# Fitting a nanobody to a helix-turn-helix protein

How can a binder cover greasy helix surfaces while satisfying the charged and polar groups beside them? That is the problem at this site on a helix-turn-helix domain-containing protein from Bacillota, where leucines and isoleucines lie among glutamates, lysines and asparagines.

The target sequence: MRLSEEDKKCIKILYRNGLNVKETEKLLNNDFSKDAIKKHIYRHLNEFRNEHIINISLNKNKLKKEFKNIIKNNF

The starting nanobody: QVQLQESGGGLVEAGGSLRLSCLGSGLISDLLKVGWFRQAPGKEREFVASIFVSSGRTNYADSVKGRFTISRDNAKNTVYLQMSSLKPEDTAVYYCAGRDLLFNKVWGQGTQVTVSS

The two are predicted to dock like this:
Amino acid sequence: MRLSEEDKKCIKILYRNGLNVKETEKLLNNDFSKDAIKKHIYRHLNEFRNEHIINISLNKNKLKKEFKNIIKNNF
Amino acid sequence: QVQLQESGGGLVEAGGSLRLSCLGSGLISDLLKVGWFRQAPGKEREFVASIFVSSGRTNYADSVKGRFTISRDNAKNTVYLQMSSLKPEDTAVYYCAGRDLLFNKVWGQGTQVTVSS
């Protein structure tokens, strides 16, 4: 399915904060394939690759804890 | 930072209906998730309903399934909680909450819902 402009905005922000394709798919809670997200990152977000890599390390523990809470109903 | 403001609370007879609104100071479309919680006197705050902003997928507490509906109106920058078949045990302060794309939690100030028998 096509990514909406809202989806593209969200993917960009999440990517820049160090989230991978699987995490992004689950946070958006959409039926989009991981492939659609992956292609968007590859084609359009290359300029943020270094920021993404740095933020993987900086955000790792926060992402693990907050990811579980955000996925669950109770925030 | 986005701020959330609830409205629409009040006094309603059992069996009645009420719609709560949650308005954002910034765009609701910039949030991952919006939800409603409630807290009755002497009890812990409990989850009521949530909506994933991008997909529109919803989740509900078992106690409100079939009676409450969460929805979003992007044009009005508002998330709603439509409450039907209200019971005295639904009496609580209802809070709107959000999770932004940087994982920050945002809470509203709350709106009182009182269901009389």

Every structure and verdict on binding here comes from computation, not measurement. Residues are numbered sequentially along each chain, without an antibody numbering scheme. Each mutant is compared with the parent, the best design so far.

## 1. F52Y

Binder F52, in CDR2, rests against target L27 and N29. What does adding a hydroxyl do?

The swap is predicted to weaken binding. No reliable pose emerges, but the hydroxyl may be hard to accommodate here.

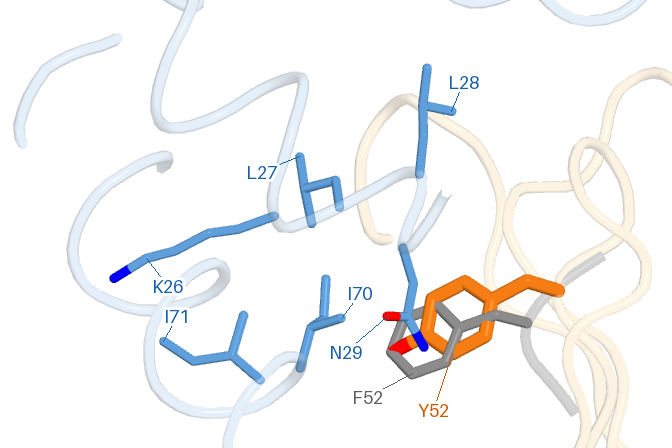
F52Y near target L27 and N29, with the old side chain gray, the new one orange and target residues blue. The close-ups each come from a single predicted structure, whose polar contacts are dashed; a bond that most other predictions lack is treated as absent in the text.

## 2. K33R

In CDR1, K33 hydrogen-bonds to the target backbone at I70 and K72 and touches F75. Can arginine take over?

The predicted effect is negative. Arginine's placement is uncertain; since the charge is retained, size or bonding geometry probably matters.

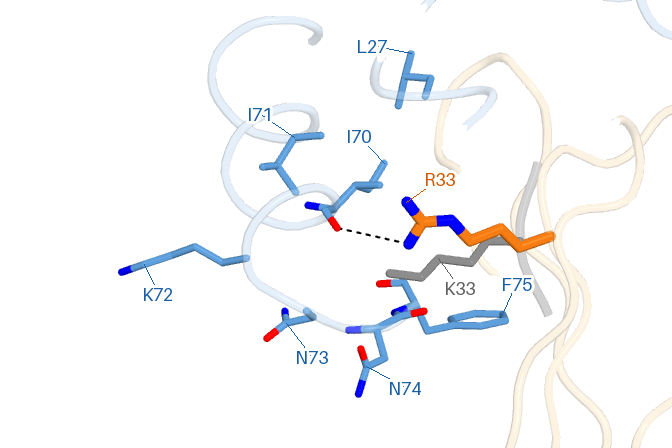
K33R beside target I70, K72 and F75.

## 3. N59F

N59 of CDR2 hydrogen-bonds to target N73. How does an aromatic ring fare there?

It is computed to be unfavorable. The new contacts are unresolved, though phenylalanine's side chain cannot supply that hydrogen bond.

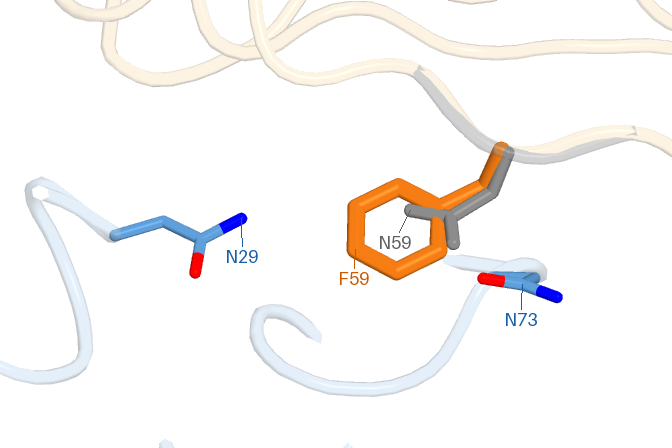
N59F, overlaid on the parent's pose, near target N29 and N73.

## 4. L102E

The backbone of L102, in CDR3, hydrogen-bonds to target K62. What happens with an acidic side chain?

Binding is predicted to weaken. The mutant has no dependable pose, and the old backbone contact does not explain the result.

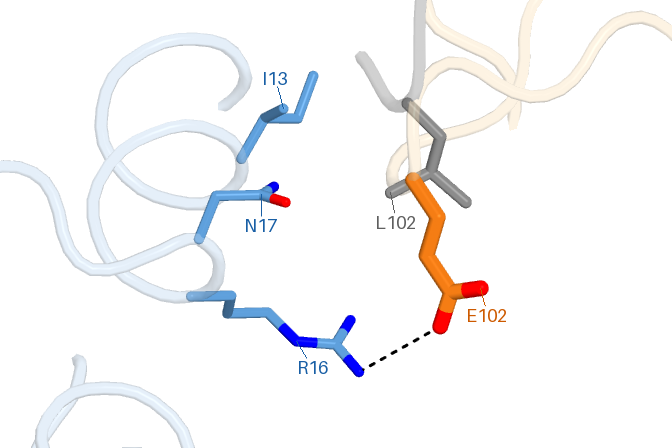
L102E with target I13, R16 and N17.

## 5. R57G/L101N

R57 in CDR2 hydrogen-bonds to target N29, while L101 in CDR3 covers target C10, I13 and L14. What do glycine and asparagine do in their places?

The predicted effect is strongly negative. Losing either the hydrogen bonds or the nonpolar cover could be responsible, but no trustworthy structure shows which.

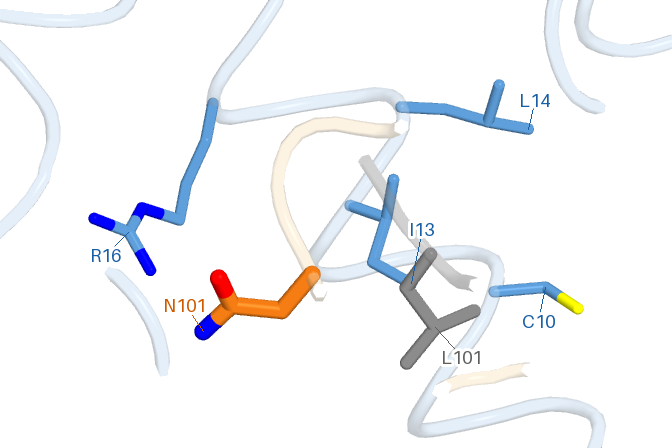
The L101N swap near target C10, I13 and L14.

## 6. R57Y/L102N

Binder R57 bonds to both the side chain and backbone of target N29, and L102's backbone bonds to target K62. Do tyrosine and asparagine suit these positions?

Together they are predicted to weaken binding. Their contacts are uncertain, and neither swap can be blamed alone.

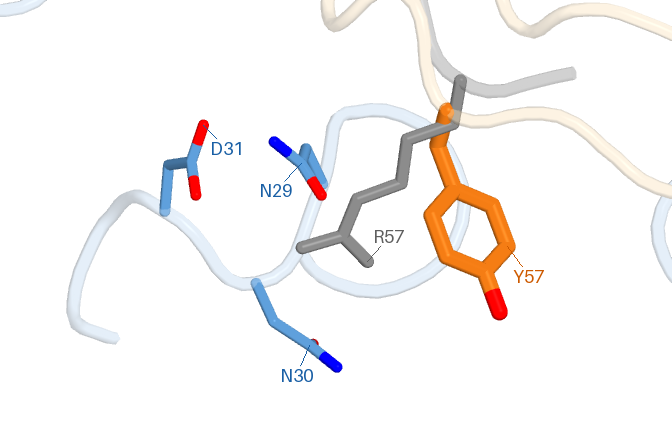
The R57Y swap beside target N29, N30 and D31.

## 7. S55A

S55 in CDR2 touches target N29 and N30 and hydrogen-bonds to the N29 backbone. What follows from removing its hydroxyl?

The change is computed to be unfavorable. A lost hydrogen bond is a plausible cause, although the mutant cannot be placed reliably.

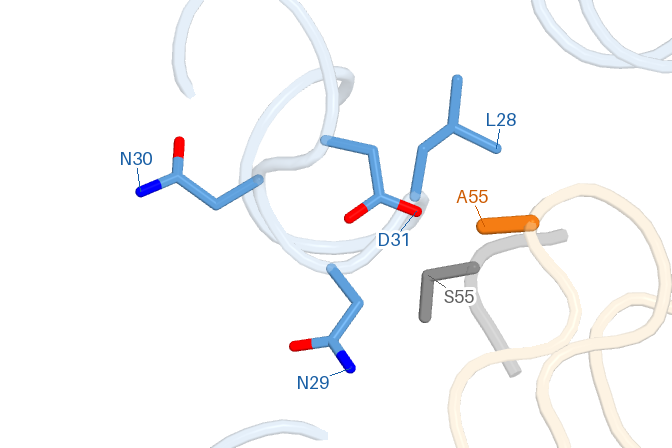
S55A next to target N29 and N30.

## 8. F52H

Can histidine replace binder F52 against target L27 and N29?

The predicted effect is negative, so the starting design remains the parent. The pose is unclear, but tyrosine and histidine both add polarity where a plain hydrocarbon ring may fit better.

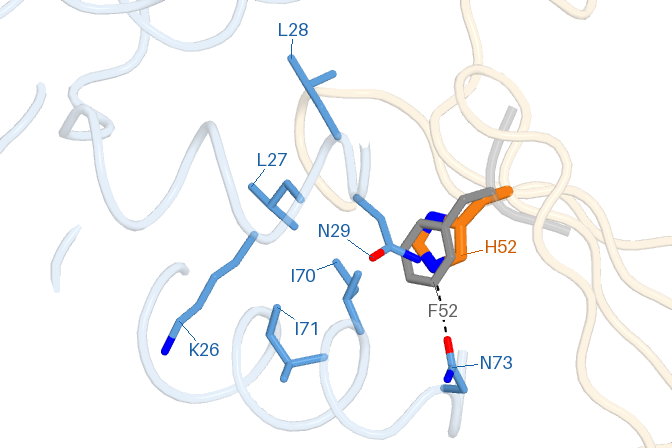
F52H among target L27, N29 and I71.

## 9. S54Y

S54 in CDR2 hydrogen-bonds to target D7 and N30 and touches L28. What does a much larger tyrosine do?

It is predicted to strengthen binding, and this mutant becomes the parent. Y54 gives up those bonds and lies against target E6, C10 and L28, suggesting that broader packing repays the loss. Elsewhere, binder K33 gains hydrogen bonds to the target backbone at N73 and N74, and binder S50 at N74, while binder N59 stops packing against N73.

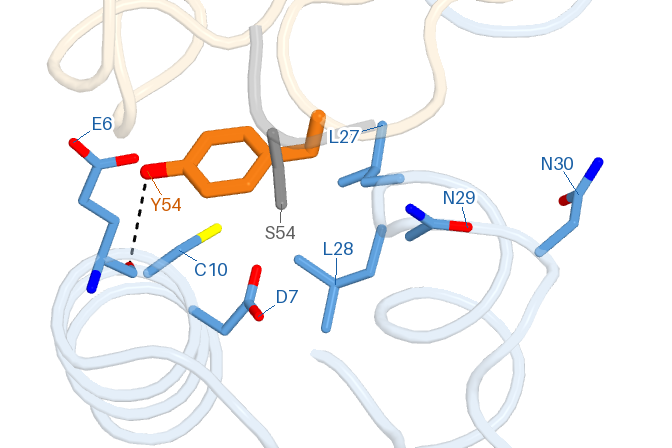
S54Y with target E6, D7, C10, L28 and N30.

## 10. L102D

In this parent, L102 only grazes target I13 and N17. How does aspartate compare?

It is computed to be highly unfavorable, and leucine stays. No clear pose results; as with glutamate, the cost may lie in bringing a charge beside a partly nonpolar surface in this parent.

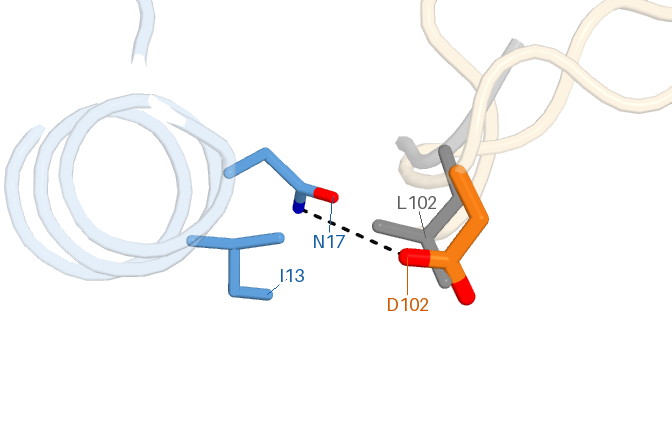
L102D beside target I13 and N17.

## 11. R99Y/L102D

R99 in CDR3 forms a salt bridge with target E66 and contacts I70 and F75, while binder L102 brushes target I13 and N17. What happens when tyrosine and aspartate arrive together?

The predicted effect is positive, and both swaps are carried forward. Y99 hydrogen-bonds to target E66 and packs against E66, N69, I70 and F75. D102 bonds to target N17 and, through its backbone, to K62. Binder K33 trades its bonds to the target's N73 and N74 backbone for one to the N73 side chain, which binder S50 also engages.

Since L102D alone is unfavorable, R99Y makes the difference, perhaps by seating CDR3 so that aspartate finds a partner. Whether aspartate itself helps is unknown.

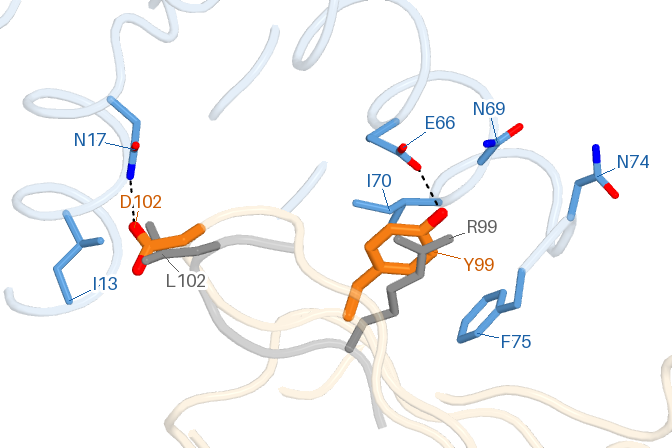
R99Y/L102D with target N17, E66, I70 and F75.

## 12. S29A/Y54T

S29 in CDR1 has only a glancing contact with target E6, whereas binder Y54 covers target E6, C10 and L28. What if both shrink?

Binding is predicted to weaken sharply. Loss of the ring's packing is a likely contributor, but the pose is uncertain and the swaps are not separated.

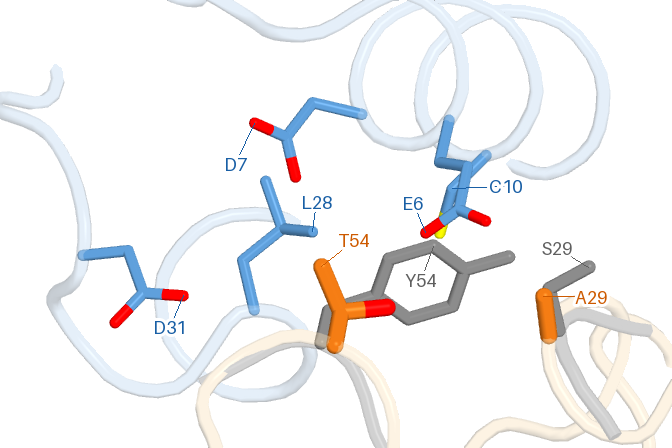
S29A/Y54T, overlaid on the parent's pose, near target E6, C10 and L28.

## 13. G35K

G35 in CDR1 just reaches target F75. What does a long, charged side chain do here?

The predicted effect is strongly negative. No convincing placement is found, possibly because lysine crowds the space that target F75 occupies.

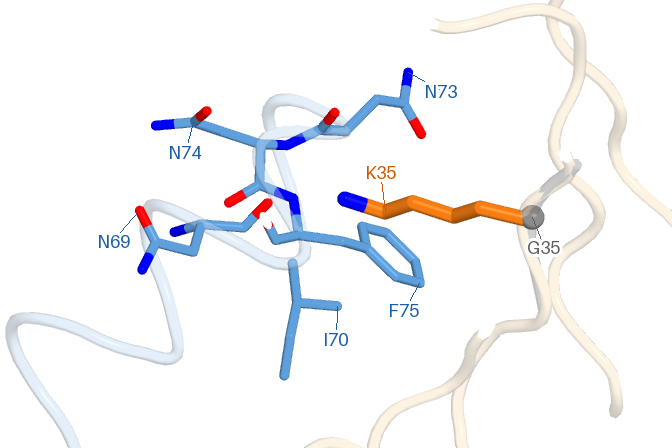
G35K, overlaid on the parent's pose, near target I70 and F75.

## 14. F52H/S55K

Binder F52 now contacts target L27, N29 and I71, and binder S55 touches N29. How do histidine and lysine fare?

The pair is computed to be very unfavorable, with no dependable pose. Histidine is already unfavorable alone in the starting design, and lysine may be too long beside the target loop.

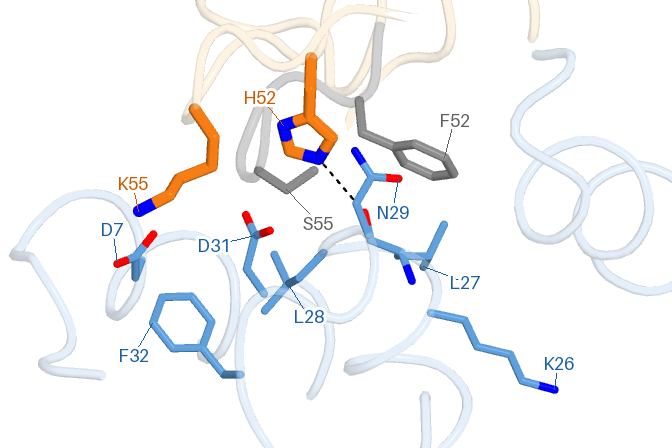
F52H/S55K with target L27, N29 and D31.

## 15. F52L/S55R

What about leucine for binder F52, against target L27, N29 and I71, with arginine for S55, against target N29?

This mutant is predicted to weaken binding greatly. Its contacts are unknown. Leucine keeps the nonpolar character, so the missing ring, arginine's bulk and charge, or both may be responsible.

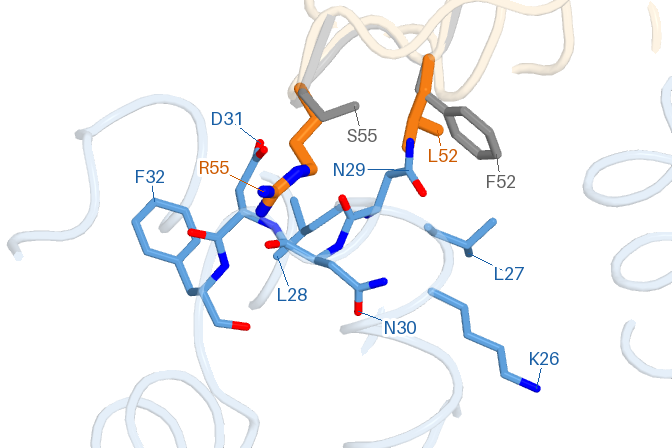
F52L/S55R, overlaid on the parent's pose, near target L27, N29 and N30.

## 16. K105E

K105 in CDR3 lightly touches target E66 and F75. What does reversing its charge do?

The predicted effect is large and negative. The geometry is unresolved, but repulsion from target E66 is plausible, because charges interact without close packing.

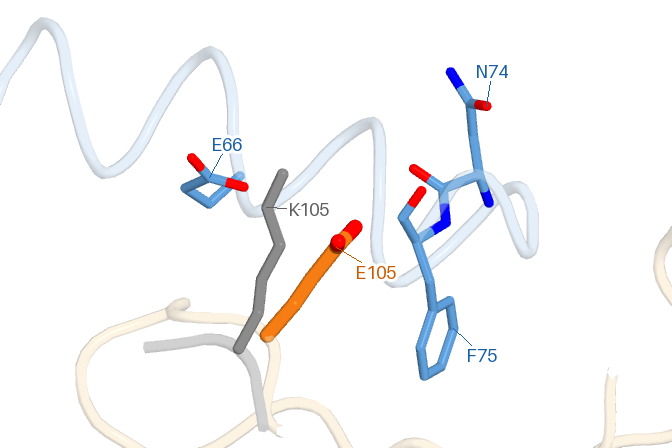
K105E, overlaid on the parent's pose, near target E66 and F75.

## 17. F103L

F103 in CDR3 sits among target L14, L19, L27, L63, E66 and I70. How does a smaller hydrophobic residue compare?

Leucine is computed to be favorable and joins the parent. It keeps target L19, L63, E66 and I70 but no longer reaches L14 or L27, and binder R57 loses a hydrogen bond to target N29. These losses do not explain the gain; leucine may simply fit with less strain.

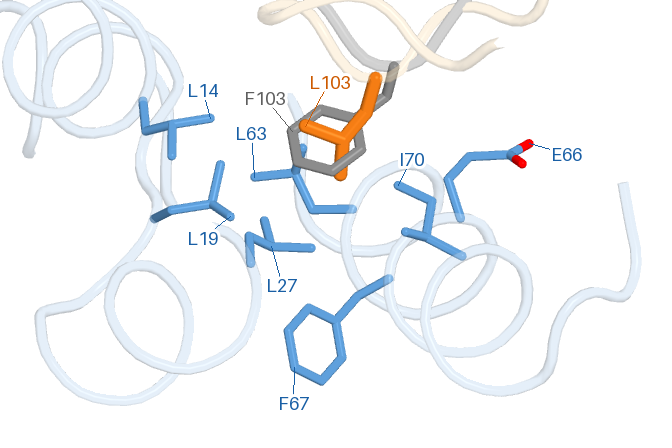
F103L among target L14, L19, L27, L63 and I70.

## 18. L101I/D102I

Binder L101 covers target C10 and I13, and its backbone bonds to N17. Binder D102 bonds to target N17 and, by its backbone, to K62. What do two isoleucines do?

They are predicted to weaken binding severely, and neither is kept. No reliable pose is available. Isoleucine cannot make aspartate's side-chain hydrogen bond, and branching near the backbone may distort the loop.

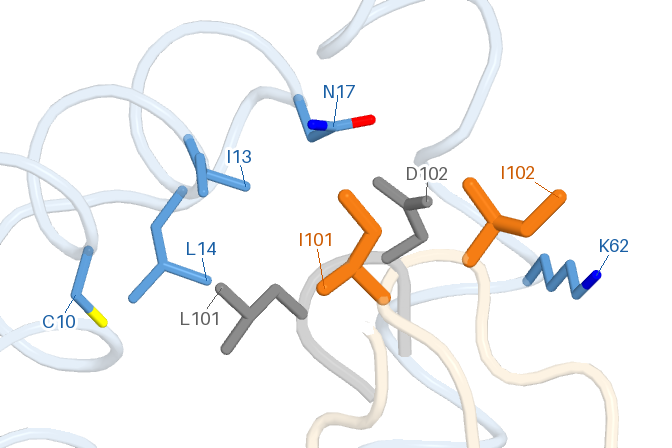
L101I/D102I with target C10, I13, N17 and K62.

## What this target wants

The best design carries S54Y/R99Y/L102D/F103L and is predicted to bind far more strongly than the start.

Its sequence: QVQLQESGGGLVEAGGSLRLSCLGSGLISDLLKVGWFRQAPGKEREFVASIFVYSGRTNYADSVKGRFTISRDNAKNTVYLQMSSLKPEDTAVYYCAGYDLDLNKVWGQGTQVTVSS

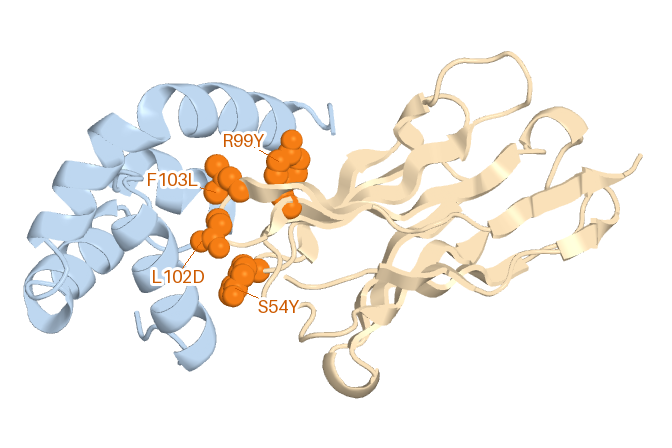
The final complex, with the target pale blue, the binder pale orange and the changed side chains as orange spheres.

The predictions favor well-fitted packing on the target's helices. Binder Y54 covers target E6, C10 and L28, and Y99 combines packing on target I70 and F75 with a hydrogen bond to E66. At binder position 103, leucine is preferred to phenylalanine. L101 supplies further nonpolar cover, though it is never varied alone. D102 bonds to target N17, but is supported only alongside Y99.

Toward the target's loops, the predictions favor keeping the binder's lysine at 33, phenylalanine at 52, small hydroxyl-bearing serine at 55 and asparagine at 59. They argue against polar rings at 52, lysine in place of glycine at 35, glutamate at 105, and an acid at 102 while R99 remains.